The target is a BolA family transcriptional regulator from Gammaproteobacteria.

Target sequence: MSIQQSINASLKESFNPTELIIKNQSHLHKNHDEYRENSHFSVTIVSKCFEGISRINRHKMVYNSLRALLKKNIHALKIKAMTPQEYS

Starting nanobody, numbered sequentially along the chain: QVQLQESGGGLVQAGGSLRLSCAASGYTGSTYFNGWYRQAPGKEREFVAAIFGRDYTIYADSVKGRFTISRDNAKNTVYLQMNSLKPEDTAVYYCAAQFYSRSGPLYWGQGTQVTVSS

This is the structural model for those sequences.
């Protein structure tokens, strides 16, 4: 299972999102000292469980769900976490 | 059909403790999200704590270190242990849940009153 497939599976399990868009952006950082394949991801995630929850806490929720992957391979994770009402 | 019922609210002096429970009925699947929210008179409902995924937890800054959320999946019950209570914690506390096999909005309980006297 690729890192991107693992991100997708973990976020679906934790948030049952109505929208989930994952972009591998590692190639945009290939000249950095810290460059690694599958190291930079952008995530747009829409879930009802973000209702009433601050942007900072939504980020923490997403990071918590991906903690094992963040320790191993992911260097940077850009998160856009919204409710369905915010997304429409 | 699916119903959430809060219990364990009441009147307590500042510095005291309460344990809230939220029991789910009318559903036999597992949840992926359980949350506690509260609403004080004249204020908007605010987030308190959540347990989600593989029992990851998150807390509002105002309750961090004092409140602990947990759940017992065998009993379909979620708990909120509230320690070192302050008058500012006075509110109606609502539990919310979302289930893997259900679409639609969050399910909400009826609420339980917590009153903390100075």
């Amino acid at each position: 299972m690729s890192i991107q497939q693992s991100i997708n599976a973990s976020l679906k399990e934790s948030f049952n999102p109505t929208e989930l868009i994952i972009k591998n952006q590692s190639h945009l950082h290939k000249n950095h000292d810290e460059y690694r394949e599958n190291s930079h991801f952008s995530v747009t995630i829409v879930s009802k469980c973000f209702e009433g929850i601050s942007r900072i806490n939504r980020h923490k929720m997403v990071y918590n769900s991906l903690r094992a992957l963040l320790k191993k391979n992911i260097h940077a994770l850009k998160i856009k976490a919204m409710t369905p009402q915010e997304y429409s | 059909q699916v119903q959430l019922q809060e219990s364990g609210g009441g009147l307590v002096q500042a510095g005291g403790s309460l344990r809230l429970s939220c029991a789910a009925s009318g559903y036999t699947g597992s949840t992926y999200f359980n949350g506690w929210y509260r609403q004080a008179p004249g204020k908007e409902r605010e987030f308190v704590a959540a347990i989600f995924g593989r029992d990851y937890t998150i807390y509002a800054d105002s309750v961090k270190g004092r409140f602990t959320i947990s759940r017992d999946n065998a009993k379909n019950t979620v708990y909120l242990q509230m320690n070192s209570l302050k008058p500012e914690d006075t509110a109606v506390y609502y539990c919310a849940a979302q289930f893997y096999s259900r679409s639609g909005p969050l399910y909400w309980g009826q609420g339980t009153q917590v009153t903390v006297s100075s």

All structures and binding effects here are computed rather than measured.

Q: Briefly, what does F33Y/Y100H do to binding?

A: It impairs predicted binding, so the starting design remains the reference. In the binder's CDR1, Y33 keeps phenylalanine's contacts with target C49, I53 and M61. In CDR3, H100 loses tyrosine's packing against target E13 and the hydrogen bond to its backbone. That loss is a plausible cause, though neither change is isolated.

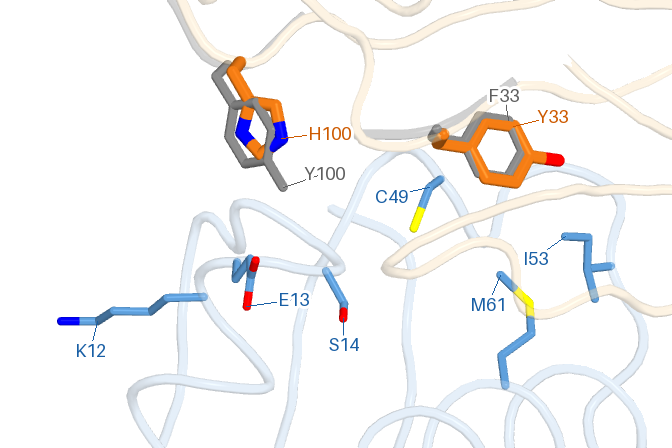
F33Y/Y100H, with old side chains gray, new ones orange and target residues, including E13, C49, I53 and M61, blue. Only one of the repeated predictions is pictured each time, with dashes for its possible hydrogen bonds; the text counts only contacts that most of the models share.

Q: What is the verdict on R54W/Y59N?

A: Predicted to be neutral, so the reference stays. In CDR2, W54 trades a salt bridge with target E13 for packing against S14, F15 and S65 and a hydrogen bond to N64, perhaps an even exchange. Binder position 59 only grazes target N57 either way.

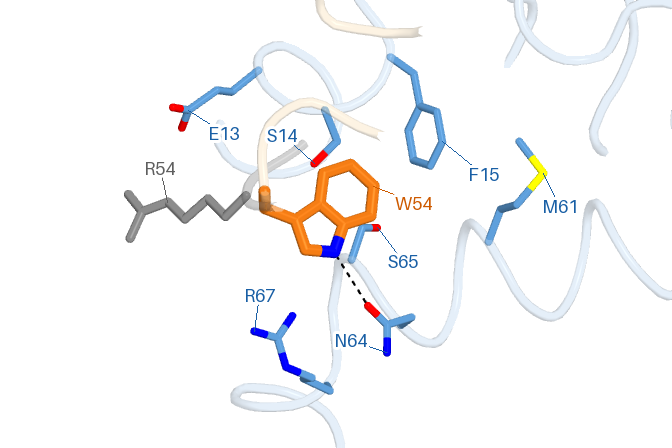
R54W beside target E13, S14, F15, N64 and S65.

Q: Following S30R, how does the binder compare with the reference?

A: It is predicted to bind better and becomes the reference. Neither serine nor arginine at this CDR1 position holds a lasting contact with the target. Binder L106 gains packing against target E51, but the contacts offer no direct explanation.

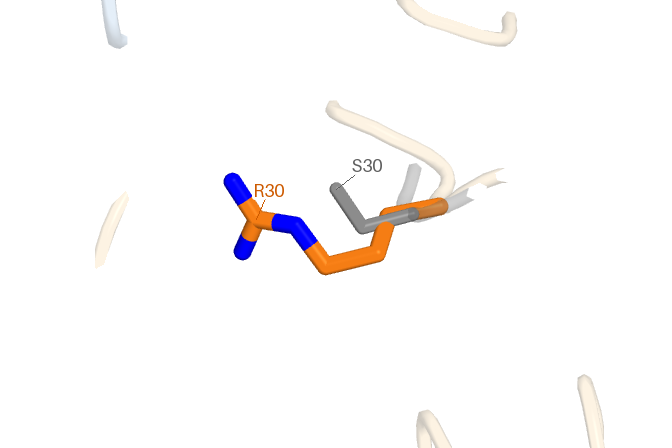
S30R, with no target residue near enough to draw.

Q: Would F52V/Y59T tighten or loosen the grip on the target?

A: Loosen it greatly, according to the prediction. In CDR2, V52 still meets target F15 and M61, but probably covers this hydrophobic patch less fully than an aromatic ring. T59 also loses a glancing contact with target N57, so the blame may be shared.

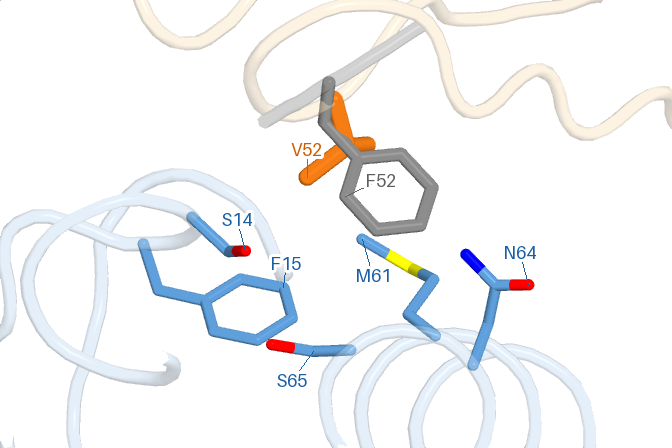
F52V beside target F15 and M61.

Q: Does Q98N weaken the interaction?

A: Yes, the predicted interaction is far weaker. Q98, in CDR3, only brushes target K48, yet shortening its amide side chain by one carbon leaves the binder without a reliable modelled placement. So slight a contact does not explain the loss.

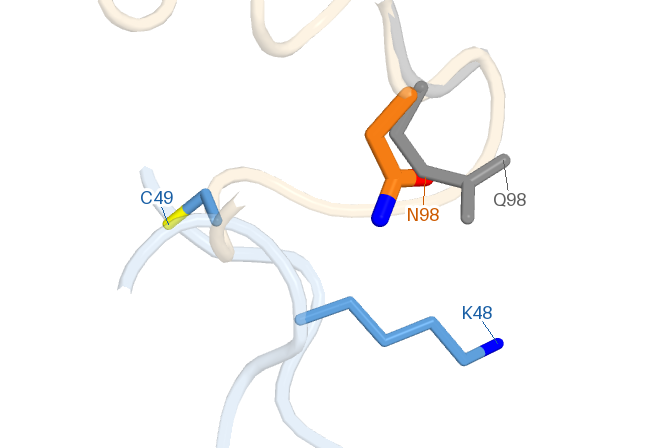
Q98N laid onto the reference's pose, near target K48 and C49.

Q: Suppose Y32W were introduced. What would happen to binding?

A: It would be expected to weaken sharply. Y32, in CDR1, rests against target F15 and N16, and tryptophan adds S14 and C49. The larger ring touches more of the target but may crowd the interface.

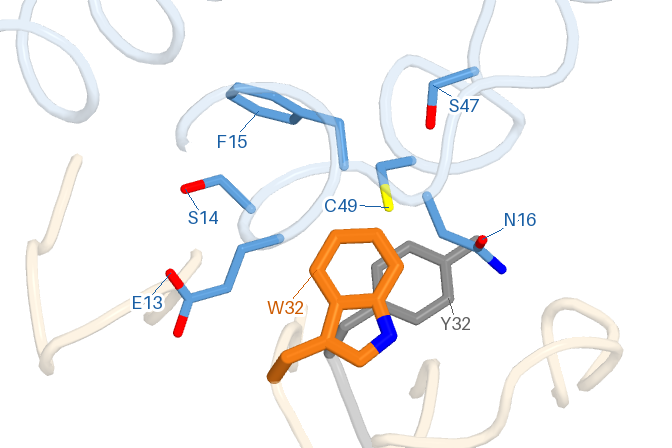
Y32W among target S14, F15, N16 and C49.

Q: In brief, what does Y32G do to binding?

A: It improves predicted binding and joins S30R in the reference. Glycine gives up the packing against target F15 and N16 and only skims E13 and S14, while binder Q98 gains contact with target C49. Alongside the tryptophan result, this suggests that room matters more here than extra contact.

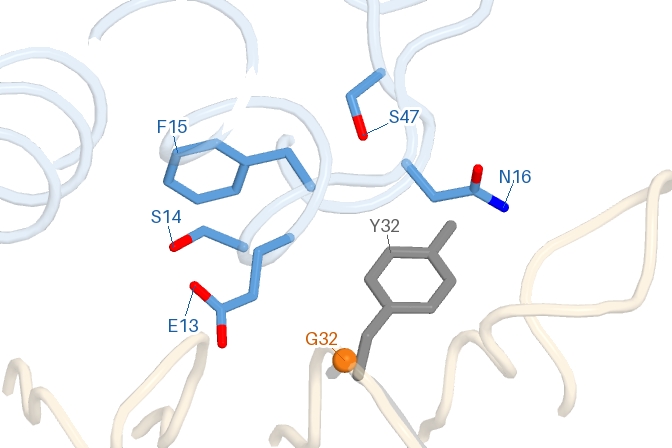
Y32G near target E13, S14, F15 and N16.

Q: And the verdict on I58N/Q98S?

A: Beneficial for predicted binding, and both changes carry forward. In CDR2, I58 lies against target N57, K60 and M61. Asparagine keeps the M61 contact and uses its amide to hydrogen-bond with N57. In CDR3, S98 gives up packing against target C49 and a hydrogen bond to the N16 backbone.

Meanwhile, target K60 gains a salt bridge with binder D61 and is no longer near the like-charged binder K64. Better polar pairing may explain the gain, but neither change can claim it alone.

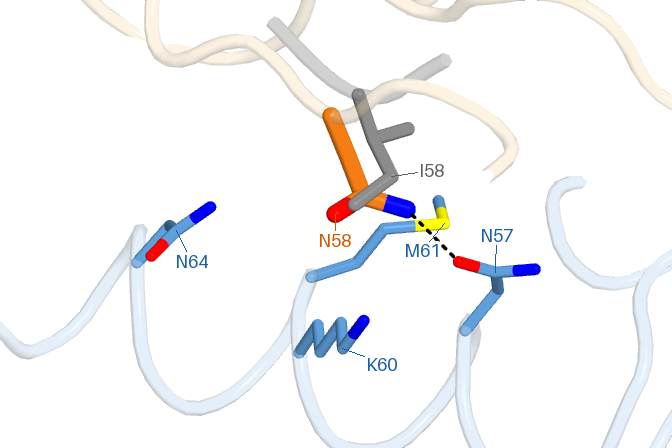
I58N beside target N57, K60 and M61.

Q: After L106E, how does the candidate compare with the reference?

A: It is predicted to bind far worse. This CDR3 residue still lies against target K48, but now brings a negative charge near target E51, probably causing repulsion. The backbone hydrogen bonds from binder R102 and G104 to K48 also disappear.

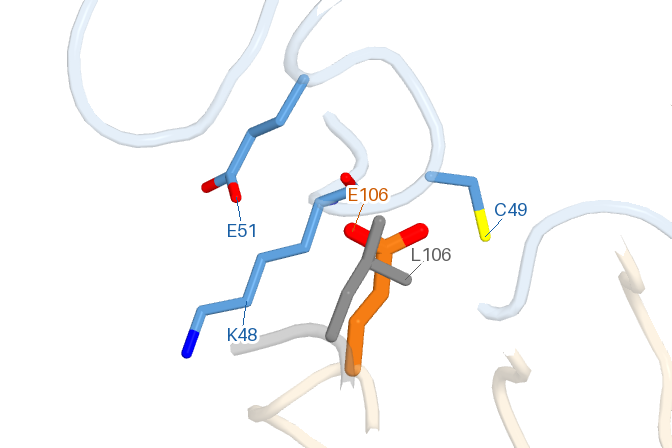
L106E beside target K48, C49 and E51.

Q: Would G53H/P105W tighten or loosen the grip?

A: Loosen it considerably, as modelled. G53 in CDR2 sits lightly against target E13 and S14, as P105 in CDR3 does against target K48. With both enlarged, no dependable bound structure emerges. Added bulk or altered loop shape could be responsible.

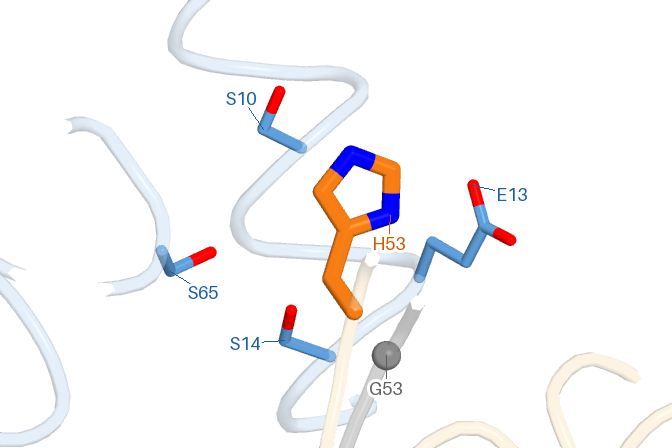
G53H near target S10, E13, S14 and S65.

Q: Does F33Y/N58I weaken the interaction?

A: Yes, the predicted weakening is large. In CDR1, Y33 keeps target C49 and M61 and adds I53. Restoring isoleucine in CDR2 replaces the hydrogen bond to target N57 with packing, and binder D61 loses its salt bridge to target K60. This supports a role for N58, although F33Y has now appeared in two poorer candidates.

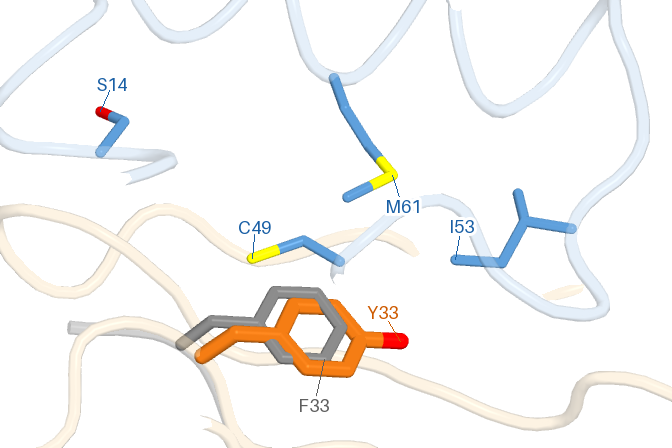
F33Y beside target C49, I53 and M61.

Q: Suppose the binder carried F33N/A50F. What would happen?

A: Predicted binding would fall steeply, with no trustworthy placement on the target. N33 puts a small polar group where a CDR1 ring meets target C49 and M61. F50 adds bulk at a CDR2 position that had no stable target contact. Either could disrupt the fit.

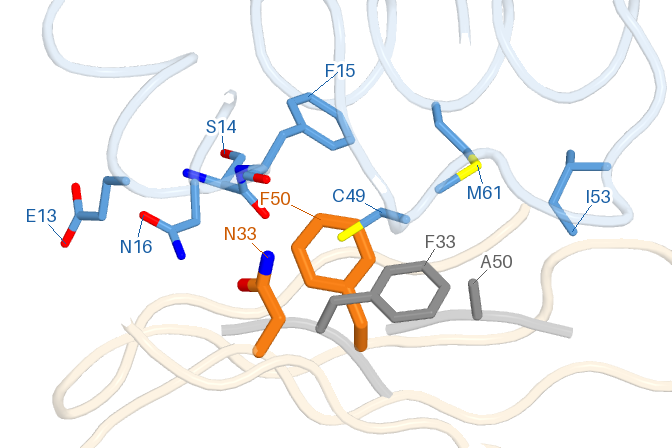
F33N/A50F near target F15, C49, I53 and M61.

Q: Briefly, how does L106I affect binding?

A: It impairs computed binding. Leucine in CDR3 nestles against target K48, whereas isoleucine only grazes K48, C49 and E51. Binder R102 and G104 again lose their backbone bonds to K48. The two side chains are equal in size, so shape appears to matter.

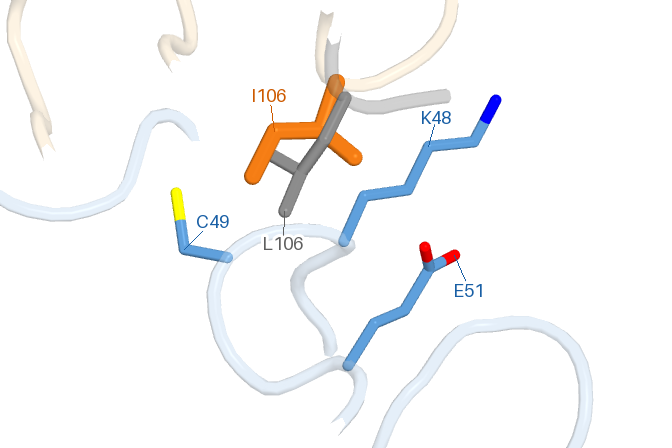
L106I beside target K48, C49 and E51.

Q: What is the verdict on G53M/S103V?

A: Strongly detrimental in the prediction, which yields no convincing complex. G53 in CDR2 only brushes target E13 and S14, and S103 in CDR3 only brushes target K48. Both candidates replacing G53 fare badly, hinting that glycine's size or flexibility matters, though each carries another change.

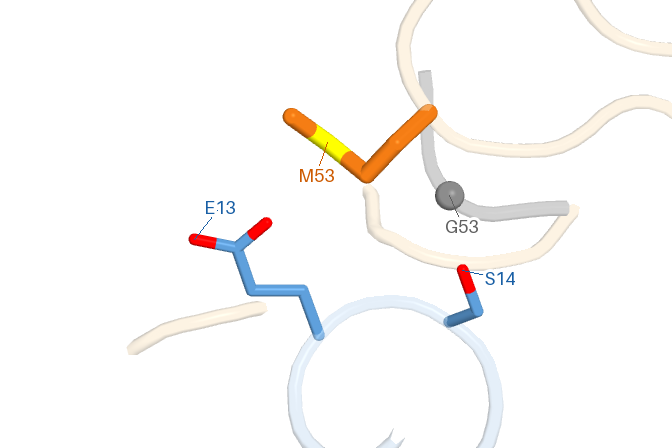
G53M near target E13 and S14.

Q: Following S103E/L106D, how does the binder compare with the reference?

A: Its predicted binding is much worse. In CDR3, E103 drifts from target K48 toward N16 and T18, and D106 retains only a faint contact with K48. Framework Y37 loses its hold on target E51, G52 and I53. A new salt bridge from binder R30 to target E13 apparently cannot compensate.

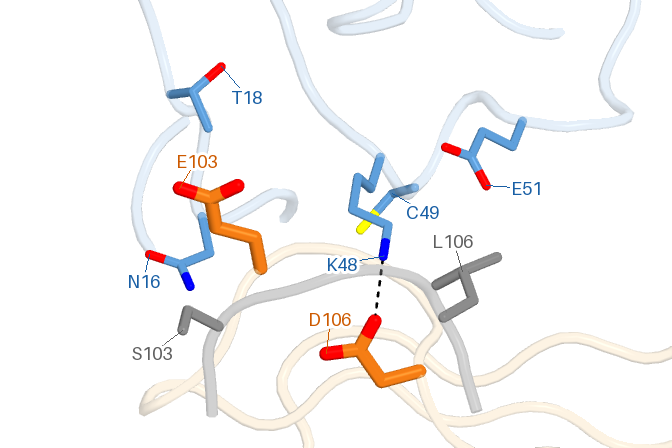
S103E/L106D near target N16, T18, K48 and E51.

Q: Would Y56E/L106T tighten or loosen the hold on the target?

A: The prediction is a looser hold. In CDR2, E56 keeps target N64 and exchanges packing against S65 for a salt bridge with R67. The smaller T106 in CDR3 hardly reaches target K48, while binder Y37 and Y100 lose hydrogen bonds to the target's backbone. These losses may outweigh the new charge pair.

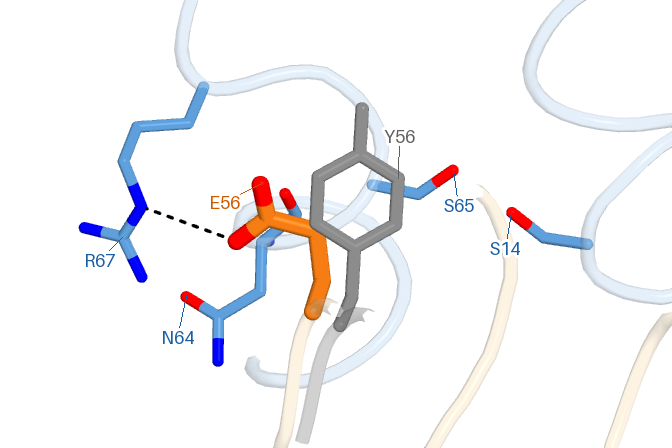
Y56E beside target N64, S65 and R67.

Q: Does G32A/Y56L weaken the interaction?

A: Yes, severely, as computed. A32 in CDR1 just skims target S14, and L56 in CDR2 keeps tyrosine's partners, target N64 and S65. Binder N58 shifts its hydrogen bond to the backbone of target N57. Either the added methyl or the missing ring could matter, and the contacts cannot settle which.

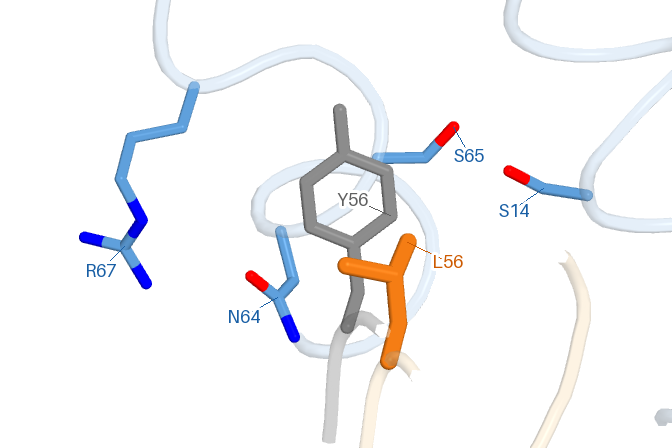
Y56L beside target N64, S65 and R67.

Q: Suppose P105Y were introduced. What would happen to binding?

A: Little change is predicted, and the reference stays. Either residue at this CDR3 position only grazes target K48. Binder R102 and G104 lose their backbone bonds to K48, but binder F99 gains one to target N16, and F33 and F52 add packing. The shifts may roughly cancel.

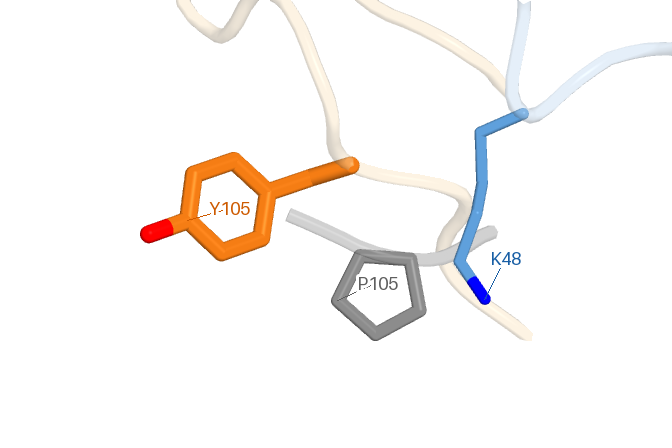
P105Y near target K48.

The best design overall carries S30R/Y32G/I58N/Q98S. It is predicted to bind far better than the start, with a confidently modelled interface.

Final sequence: QVQLQESGGGLVQAGGSLRLSCAASGYTGRTGFNGWYRQAPGKEREFVAAIFGRDYTNYADSVKGRFTISRDNAKNTVYLQMNSLKPEDTAVYYCAASFYSRSGPLYWGQGTQVTVSS

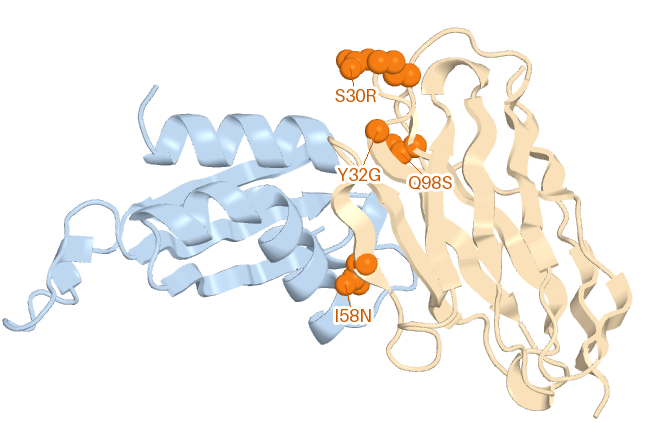
The whole final complex, with the target pale blue, the binder pale orange and the side chains changed by S30R/Y32G/I58N/Q98S as orange spheres.

For this target, the predictions favor aromatic side chains over its hydrophobic surface. Binder F33 covers target C49 and M61, binder F52 covers target F15 and M61, and framework Y37 and F47 meet target I53. Binder Y56 lies alongside, against target N64 and S65.

Around that core, they favor matched polar partners: binder N58 with target N57, binder D61 with target K60, and binder R54 and Y100 with target E13. In CDR3, leucine fares best at 106, resting against target K48 beside the backbone bonds from R102 and G104. Glycine is preferred at binder position 32, and arginine at 30 helps for reasons the contacts leave open.

The predictions argue against a bulky ring at binder position 32, an acid at 106 and asparagine at 98. More tentatively, since these changes came in pairs, they discourage replacing F33, F52 or G53. Extra contacts alone do not reliably improve predicted binding.